# Substitutions in a nanobody against a Paenibacillus protein

Our target is an immunity protein 63 domain-containing protein from Paenibacillus, possibly just one domain of it.

Target sequence: MIYHANQIIEKITTLLQKTTIYDQQHHMKWVRAPFFDQEPFELSPYVQITDEGYVLQMYERNVQMLNKLTTDVDDVVYWILEDTIQLILHTDRLQRQQDSSYTARDEISIEEQANQAFSEIGGIYEQWHHQHRRSTLETP

Starting nanobody, numbered sequentially along the chain: QVQLQESGGGLVQAGGSLRLSCAASGSSYRIQFMGWYRQAPGKQREFVAISGLYEDFYAGSVKGRFTISRDNAKNTVYLQMNSLEPEDTAVYYCNVATPGKEYWGQGTQVTVSA

In silico complex, binder last:
Amino acid sequence: MIYHANQIIEKITTLLQKTTIYDQQHHMKWVRAPFFDQEPFELSPYVQITDEGYVLQMYERNVQMLNKLTTDVDDVVYWILEDTIQLILHTDRLQRQQDSSYTARDEISIEEQANQAFSEIGGIYEQWHHQHRRSTLETP
Amino acid sequence: QVQLQESGGGLVQAGGSLRLSCAASGSSYRIQFMGWYRQAPGKQREFVAISGLYEDFYAGSVKGRFTISRDNAKNTVYLQMNSLEPEDTAVYYCNVATPGKEYWGQGTQVTVSA
């Protein structure tokens, strides 16, 4: 069974809403970008949905750096969770540095904050995060 | 493994300009954030400017004087530093973030004489 982009996005946002770091108003666009952006940043995640499954893609200077087919929608969900959580955490830290704001979060590494976000999500996505499955998925 | 090539530091008089460059190579992962931190003698390393995917971020002390820009096709970040002041004297470190990992350059000295 092949899910539509909006079904996958809804699952991802439902999982992200379990975390303390997610704000739908500000972060939803980053969850959607891999499925709908026409001009992605270099090496950005891009997901093509086909009759055969989900194609995980990344490009650099018009060179395809990743083109991996999976039939497991959970690979897609996990891949986008990893990317989105990193983007949220780094952006939030930079905004606080720019605004000269300090929080207890700034005393915790990005890696530790990511671990906490995945523990709030739980399930296979937490397990895969601790197993570093992102590296496996991004190996051509 | 990301490899960083920094350039553009040096000695300049107050009011002058410098342009720093940092080219990243060897990454098979998306470079989400690229930019610069600096460290003056006897001080902690501090944020200067970072180019993100959707917006750029500046420390208050450099806003309006420094401009960060990014050439994603070359994985290169530039810092145009105008209206330099002696207080800008520091070692400037390139910082590059990929998912789950950060990389730091060796640093380049910027010295602003009065």
């Amino acid at each position: 069974m092949i899910y539509h982009a909006n079904q996958i996005i809804e699952k991802i946002t439902t999982l992200l809403q379990k975390t303390t770091i997610y704000d739908q108003q500000h972060h939803m666009k980053w969850v959607r970008a891999p499925f709908f952006d026409q001009e992605p940043f270099e090496l950005s995640p891009y997901v093509q949905i086909t009759d055969e499954g989900y194609v995980l893609q990344m490009y650099e200077r018009n060179v395809q750096m990743l083109n991996k087919l999976t039939t497991d929608v959970d690979d897609v969900v996990y891949w986008i969770l990893e990317d989105t959580i990193q983007l949220i955490l780094h952006t939030d830290r930079l905004q606080r540095q720019q605004d000269s704001s300090y929080t207890a979060r700034d005393e915790i590494s990005i890696e530790e904050q990511a671990n906490q976000a995945f523990s709030e999500i739980g399930g296979i996505y937490e397990q895969w995060h601790h197993q570093h499955r992102r590296s496996t998925l991004e190996t051509p | 493994q990301v490899q960083l090539q920094e350039s553009g530091g040096g000695l300049v008089q107050a009011g002058g300009s410098l342009r720093l460059s940092c080219a990243a190579s060897g990454s098979s992962y998306r470079i989400q954030f690229m930019g610069w931190y600096r460290q003056a003698p006897g001080k902690q390393r501090e944020f200067v400017a970072i180019s993100g995917l959707y917006e750029d971020f500046y420390a208050g002390s450099v806003k309006g004087r420094f401009t960060i820009s990014r050439d994603n096709a070359k994985n290169t970040v530039y810092l145009q530093m105008n209206s330099l002041e002696p207080e800008d004297t520091a070692v400037y470190y390139c910082n590059v973030a990929t998912p789950g990992k950060e990389y730091w350059g060796q640093g380049t000295q910027v010295t602003v004489s009065a």

Every structure and outcome here is a computer prediction, and none is a laboratory measurement.

## 1. Position 57

We begin with tyrosine in place of Phe57, a CDR2 residue resting on the target's Thr91, Leu94, Gln95 and Gln98. If we introduce it, what we see is steady predicted binding, so the starting design remains our template, the design we build on and compare against. Tyrosine keeps only Leu94 and Gln98, and its hydroxyl seems to add nothing.

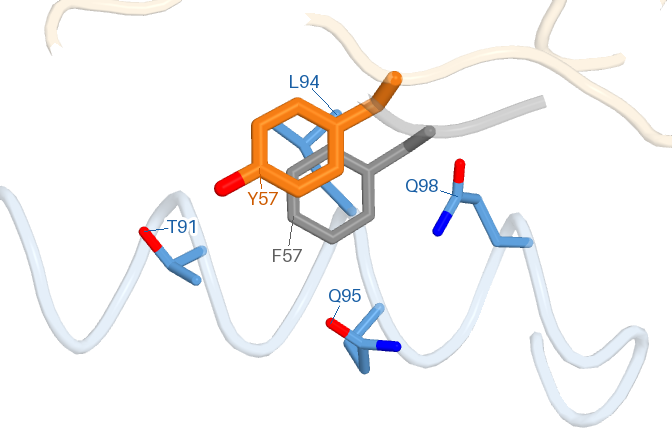
Tyrosine in place of Phe57 near Thr91, Leu94, Gln95 and Gln98, with the old side chain gray, the new one orange and target residues blue. Each close-up shows one of several predicted models, with close polar atoms joined by dashes; a bond that most other predictions lack is treated as absent in the text.

## 2. Positions 28 and 33

In CDR1, we put glycine in place of Ser28, which has no consistent contact, and isoleucine in place of Phe33, which lies against the target's Leu87, His90 and Leu94. Following these substitutions, the complex shows severely impaired predicted binding, and we keep the template. The model cannot place this mutant reliably, so we have no contacts to interpret and cannot single out either change.

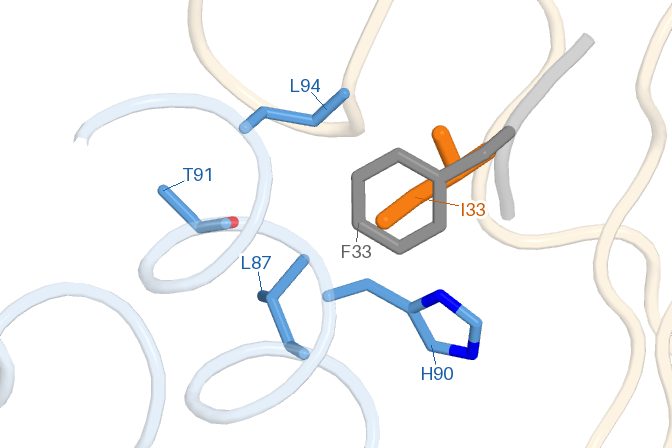
Isoleucine in place of Phe33, with the target's Leu87, His90, Thr91 and Leu94.

## 3. Position 32

Now consider phenylalanine in place of Gln32, a CDR1 residue that hydrogen-bonds to the target's Asp83. Modeling suggests that the binder gains affinity, and this mutant becomes the template. The ring spreads across the target's Asp83, Gln86, Leu87 and His90, while the binder's Ser28 gains a hydrogen bond to the target's Glu60. Either the new packing or the adjustments around it could be responsible.

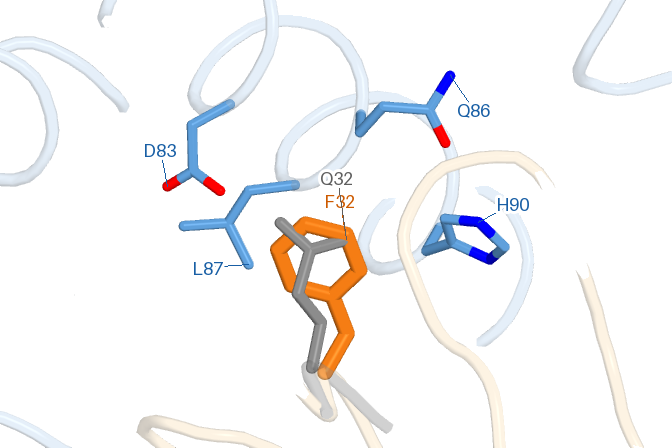
Phenylalanine in place of Gln32, with the target's Asp83, Gln86, Leu87 and His90.

## 4. Position 32

What about serine in place of Phe32, removing the ring from those four target residues? In this mutant, predicted recognition of the target is intact, and the template stays. Serine only grazes the target's Leu87, but the binder's Tyr29, Arg30 and Phe33 find new contacts that may compensate. Evidently the model does not require a ring here.

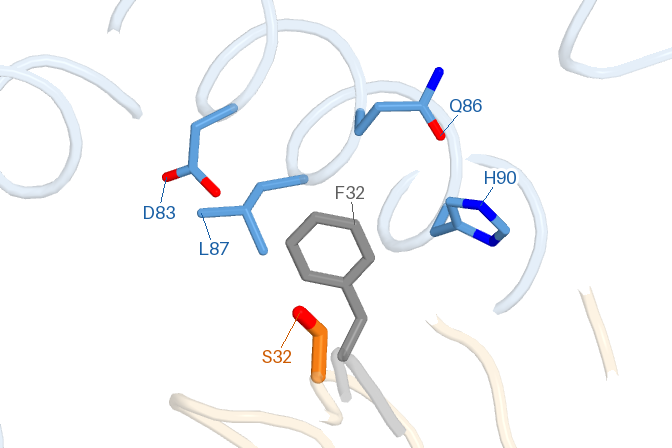
Serine in place of Phe32, with the target's Asp83, Gln86, Leu87 and His90.

## 5. Positions 53, 57 and 99

Here we combine alanine in place of Leu53, tyrosine in place of Phe57 and, in CDR3, arginine in place of Pro99. On the target, the leucine touches Phe41 and Leu87, the phenylalanine Leu94, Gln95 and Gln98, and the proline Arg134. For this mutant, the interface is predicted to bind far worse, so we set it aside. The binder shifts, alanine retains only Phe41, tyrosine only Leu94, and arginine meets the like-charged Arg134. Lost packing and repulsion are both plausible, but we cannot separate them.

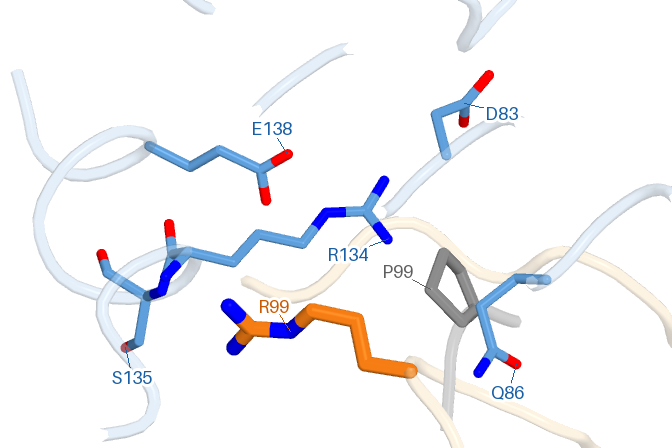
Arginine in place of Pro99, with the target's Asp83, Gln86, Arg134, Ser135 and Glu138.

## 6. Position 97

Next comes glutamate in place of Ala97, a CDR3 residue that just brushes the target's His90. The mutant's predicted affinity decreases sharply, and the template stands. Glutamate presses against His90 without a salt bridge, and the binder's Ser28 and Arg30 lose contacts. There may be little room here for a longer, charged side chain.

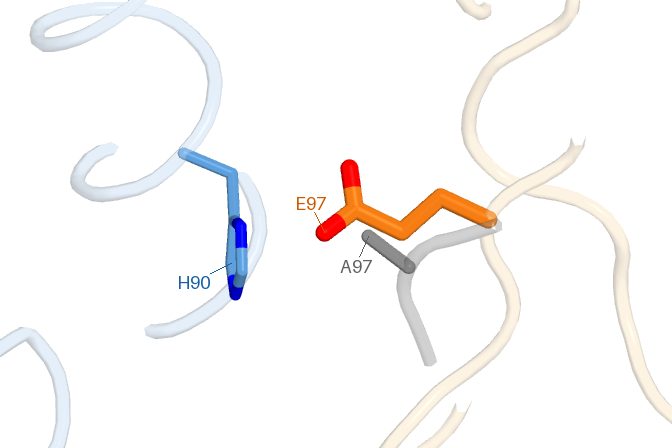
Glutamate in place of Ala97, with the target's His90.

## 7. Position 32

We turn to tyrosine in place of Phe32, whose ring covers the target's Asp83, Gln86, Leu87 and His90. If we introduce it, what we see is tighter predicted binding, and we have a new template. Tyrosine keeps most of the packing and hydrogen-bonds to the target's Asp83 and Arg134. A hydroxyl can both donate and accept, which probably suits this oppositely charged pair.

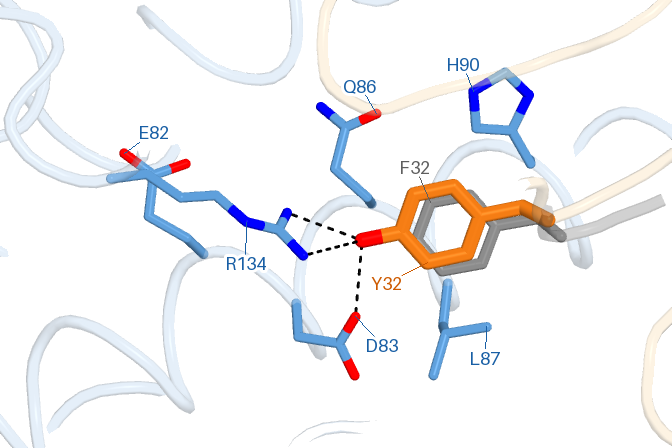
Tyrosine in place of Phe32, with the target's Glu82, Asp83, Gln86, Leu87, His90 and Arg134.

## 8. Positions 28, 30 and 99

This mutant has tyrosine in place of Ser28, asparagine in place of Arg30 and tyrosine in place of Pro99. On the target, the serine grazes Leu43 and the proline touches Arg134. The arginine lies along Leu43 and Ser44, hydrogen-bonds to Ser44 and forms a salt bridge with Asp83.

Following these substitutions, the complex shows greatly impaired predicted binding, and we keep the template. The binder moves, with Tyr28 against the target's Glu60 and Tyr99 against its Glu82, Gln86 and Arg134. Asparagine manages only a hydrogen bond to the Leu43 backbone. We might suspect the lost salt bridge, although no mutant tests it alone.

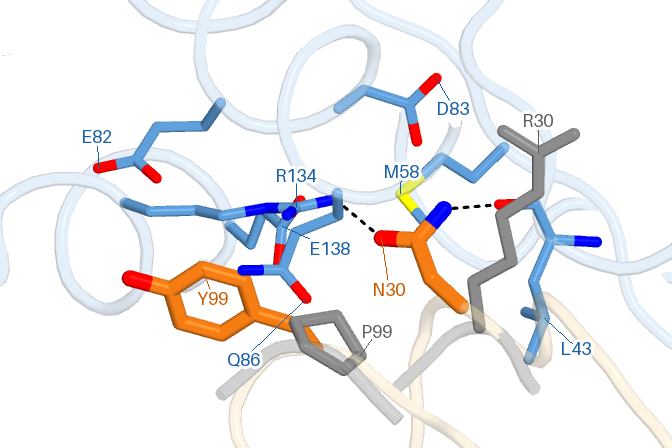
Asparagine in place of Arg30 and tyrosine in place of Pro99, with target residues including Leu43, Asp83, Gln86 and Arg134.

## 9. Positions 54, 57 and 58

Now we try tryptophan in place of Tyr54, isoleucine in place of Phe57 and phenylalanine in place of Tyr58. On the target, Trp30 and Phe41 meet the first residue, Leu94, Gln95 and Gln98 meet the second, and Gln98 makes a backbone hydrogen bond with the third. Modeling suggests that the binder loses affinity, so the template stays. Tryptophan keeps only Trp30, isoleucine hardly reaches Gln98, and the backbone bond disappears. Thinner contact across CDR2 is a likely explanation.

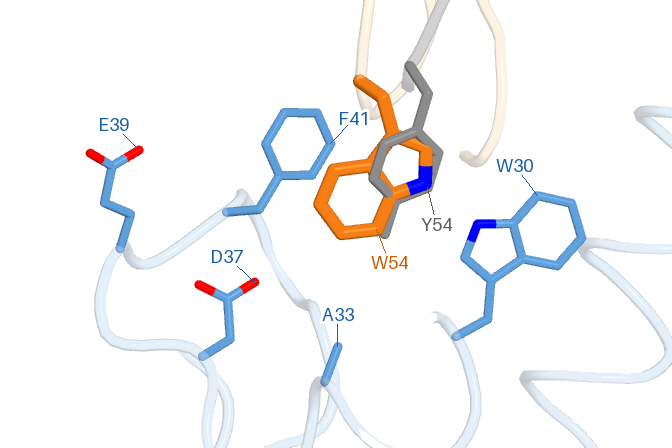
Tryptophan in place of Tyr54, with the target's Trp30, Ala33, Asp37, Glu39 and Phe41.

## 10. Positions 33 and 100

Take serine in place of Phe33, which contacts the target's His90, Thr91 and Leu94, together with arginine in place of Gly100, whose backbone hydrogen-bonds to the target's Gln86. In this mutant, predicted recognition is better, and we carry both substitutions forward. Yet serine only skims the target's Leu94, and arginine scarcely reaches its Glu111 and His132. The contacts do not explain this gain.

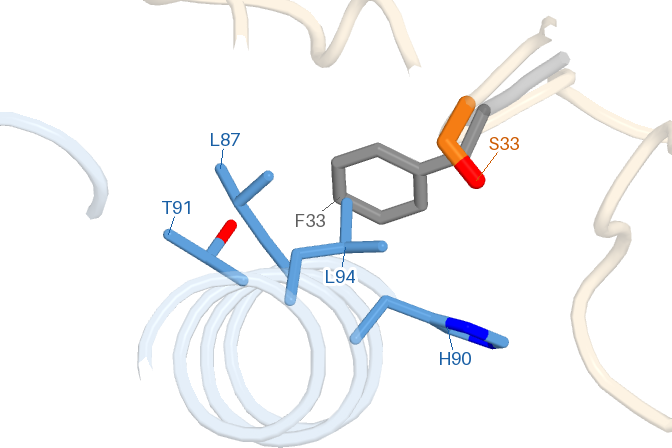
Serine in place of Phe33, with the target's Leu87, His90, Thr91 and Leu94.

## 11. Position 99

We next put leucine in place of Pro99, which now rests on the target's Gln86. For this mutant, the interface is predicted to bind worse, and the template is unchanged. Leucine touches both Gln86 and the target's Arg134, but a greasy side chain may offer these polar neighbors too little to repay the loss of proline's rigidity.

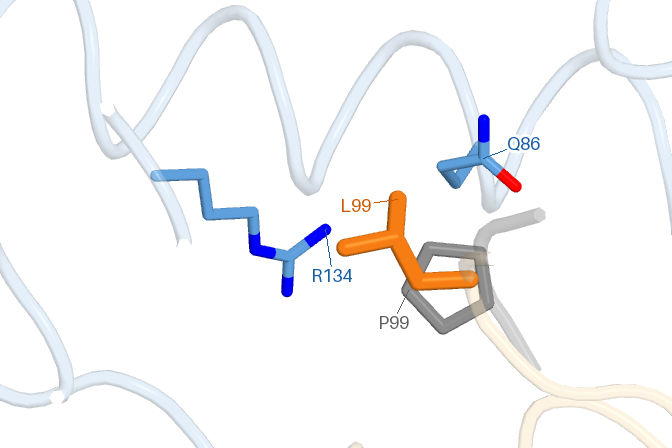
Leucine in place of Pro99, with the target's Gln86 and Arg134.

## 12. Positions 53, 54 and 99

Here we have alanine in place of Leu53, tryptophan in place of Tyr54 and arginine in place of Pro99. Both CDR2 residues touch the target's Phe41 and Leu87, the tyrosine also reaches its Trp30, and the proline meets its Gln86. The mutant's predicted affinity increases, making it our template.

Alanine keeps Phe41, while tryptophan settles against the target's Trp30, Ala33 and Pro40. Arginine is again near the target's Arg134, but now hydrogen-bonds to Ser135 and forms a salt bridge with Glu138, which may offset the repulsion. Notice that each substitution has appeared in a poorer mutant. Context seems to matter, and none gets the credit alone.

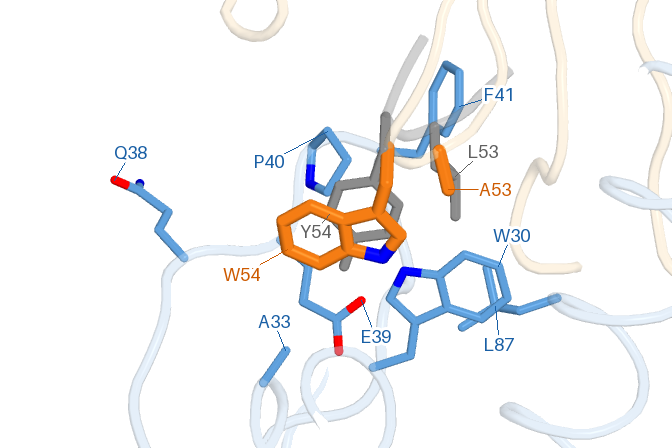
Tryptophan in place of Tyr54 and alanine in place of Leu53, with target residues including Trp30, Ala33, Pro40, Phe41 and Leu87.

## 13. Positions 34 and 50

Consider valine in place of Met34, which touches the target's Phe41, and phenylalanine in place of Ile50, which touches its Leu94. If we introduce both, what we see is much looser predicted binding, and we keep the template. No trustworthy arrangement of the complex emerges. Both positions lie on the nanobody's strands, where a change of shape could disturb the loops, but that is conjecture.

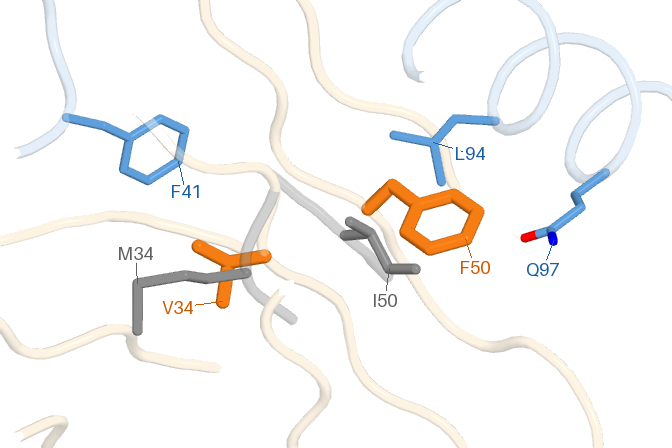
Phenylalanine in place of Ile50 and valine in place of Met34, laid onto the template's pose, with the target's Phe41, Leu94 and Gln97.

## 14. Position 32

Now we put phenylalanine in place of Tyr32, which hydrogen-bonds to the target's Asp83 and Arg134 and lies on its Gln86, Leu87 and His90. Following this substitution, the complex shows impaired predicted binding, so tyrosine stays. The packing survives, but both hydrogen bonds go, as does the bond from the binder's Arg99 to the target's Ser135. Two different backgrounds now point to the value of that hydroxyl.

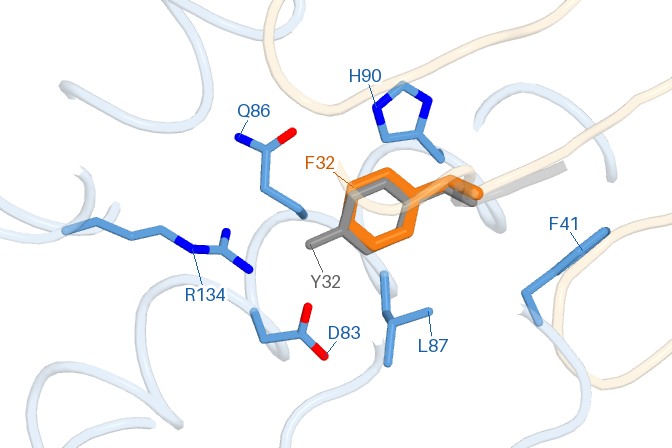
Phenylalanine in place of Tyr32, with the target's Phe41, Asp83, Gln86, Leu87, His90 and Arg134.

## 15. Position 34

What about phenylalanine in place of Met34, the residue against the target's Phe41? Modeling suggests that the binder retains its affinity, and the template remains. The ring makes no lasting contact, while the binder's Asn72 and Ala73 pick up the target's Glu42 and Arg61. The methionine contact appears dispensable, or at least replaceable.

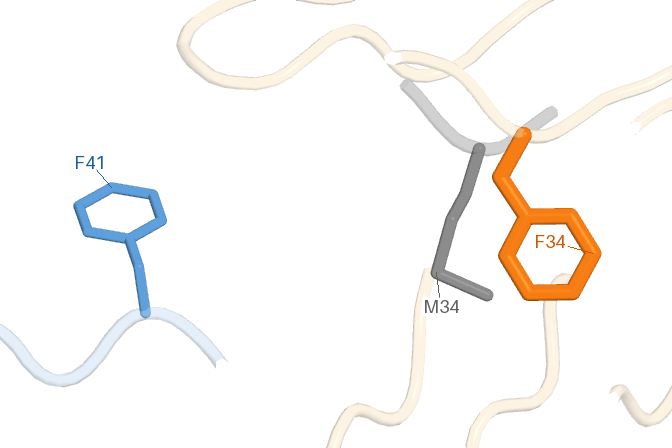
Phenylalanine in place of Met34, with the target's Phe41.

## 16. Position 31

We put phenylalanine in place of Ile31, a CDR1 residue that also touches the target's Phe41. In this mutant, predicted recognition is far poorer, and we keep the template. The binder shifts, the ring lands on the target's Glu42, and the binder's Arg30 leaves the target's Leu43, Ser44 and Pro45. The larger side chain probably cannot fit where isoleucine sits.

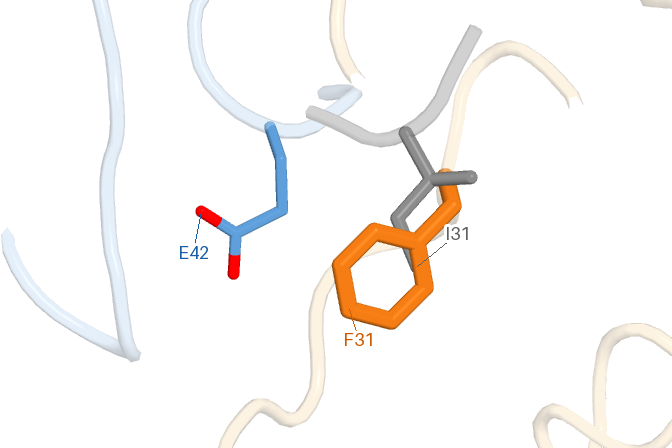
Phenylalanine in place of Ile31, with the template laid onto the mutant's pose and the target's Glu42 drawn.

## What this target wants

Our best design is mutant 12, with a confidently modeled interface and far better predicted binding than the start. It carries Tyr32, Ser33, Ala53, Trp54, Arg99 and Arg100.

Its sequence: QVQLQESGGGLVQAGGSLRLSCAASGSSYRIYSMGWYRQAPGKQREFVAISGAWEDFYAGSVKGRFTISRDNAKNTVYLQMNSLEPEDTAVYYCNVATRRKEYWGQGTQVTVSA

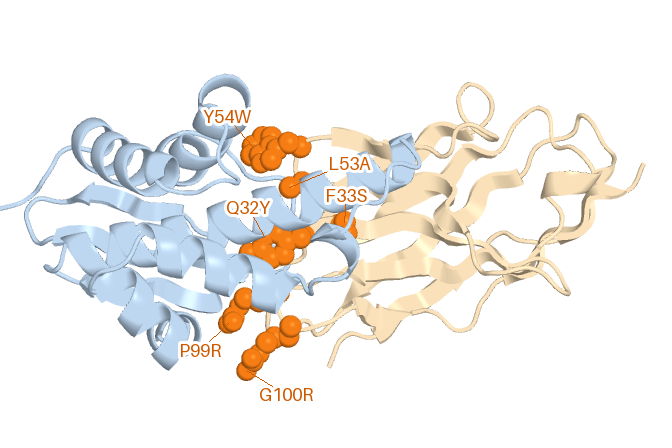
The final complex, with the target pale blue, the binder pale orange and side chains that differ from the start as orange spheres.

The predictions favor polar partners for the target's charged patch. Tyrosine at binder position 32, bridging the target's Asp83 and Arg134, has the clearest support. The design also uses long, positive side chains: Arg30 reaches the target's Glu39 and Asp83, and Arg99 its Glu138, though neither is tested alone.

Around the target's Phe41, the predictions favor a compact hydrophobic residue like isoleucine at binder position 31 and, in combination, alanine at 53 with tryptophan at 54. Along the target's Leu94 to Gln98, the binder keeps Ile50 and an aromatic ring at 57, where phenylalanine and tyrosine perform alike.

The predictions argue against phenylalanine at binder position 31, glutamate at 97 and leucine at 99. They also warrant caution with changes that dislodge the binder's Arg30, whose contacts are eroded in several of the poorest mutants.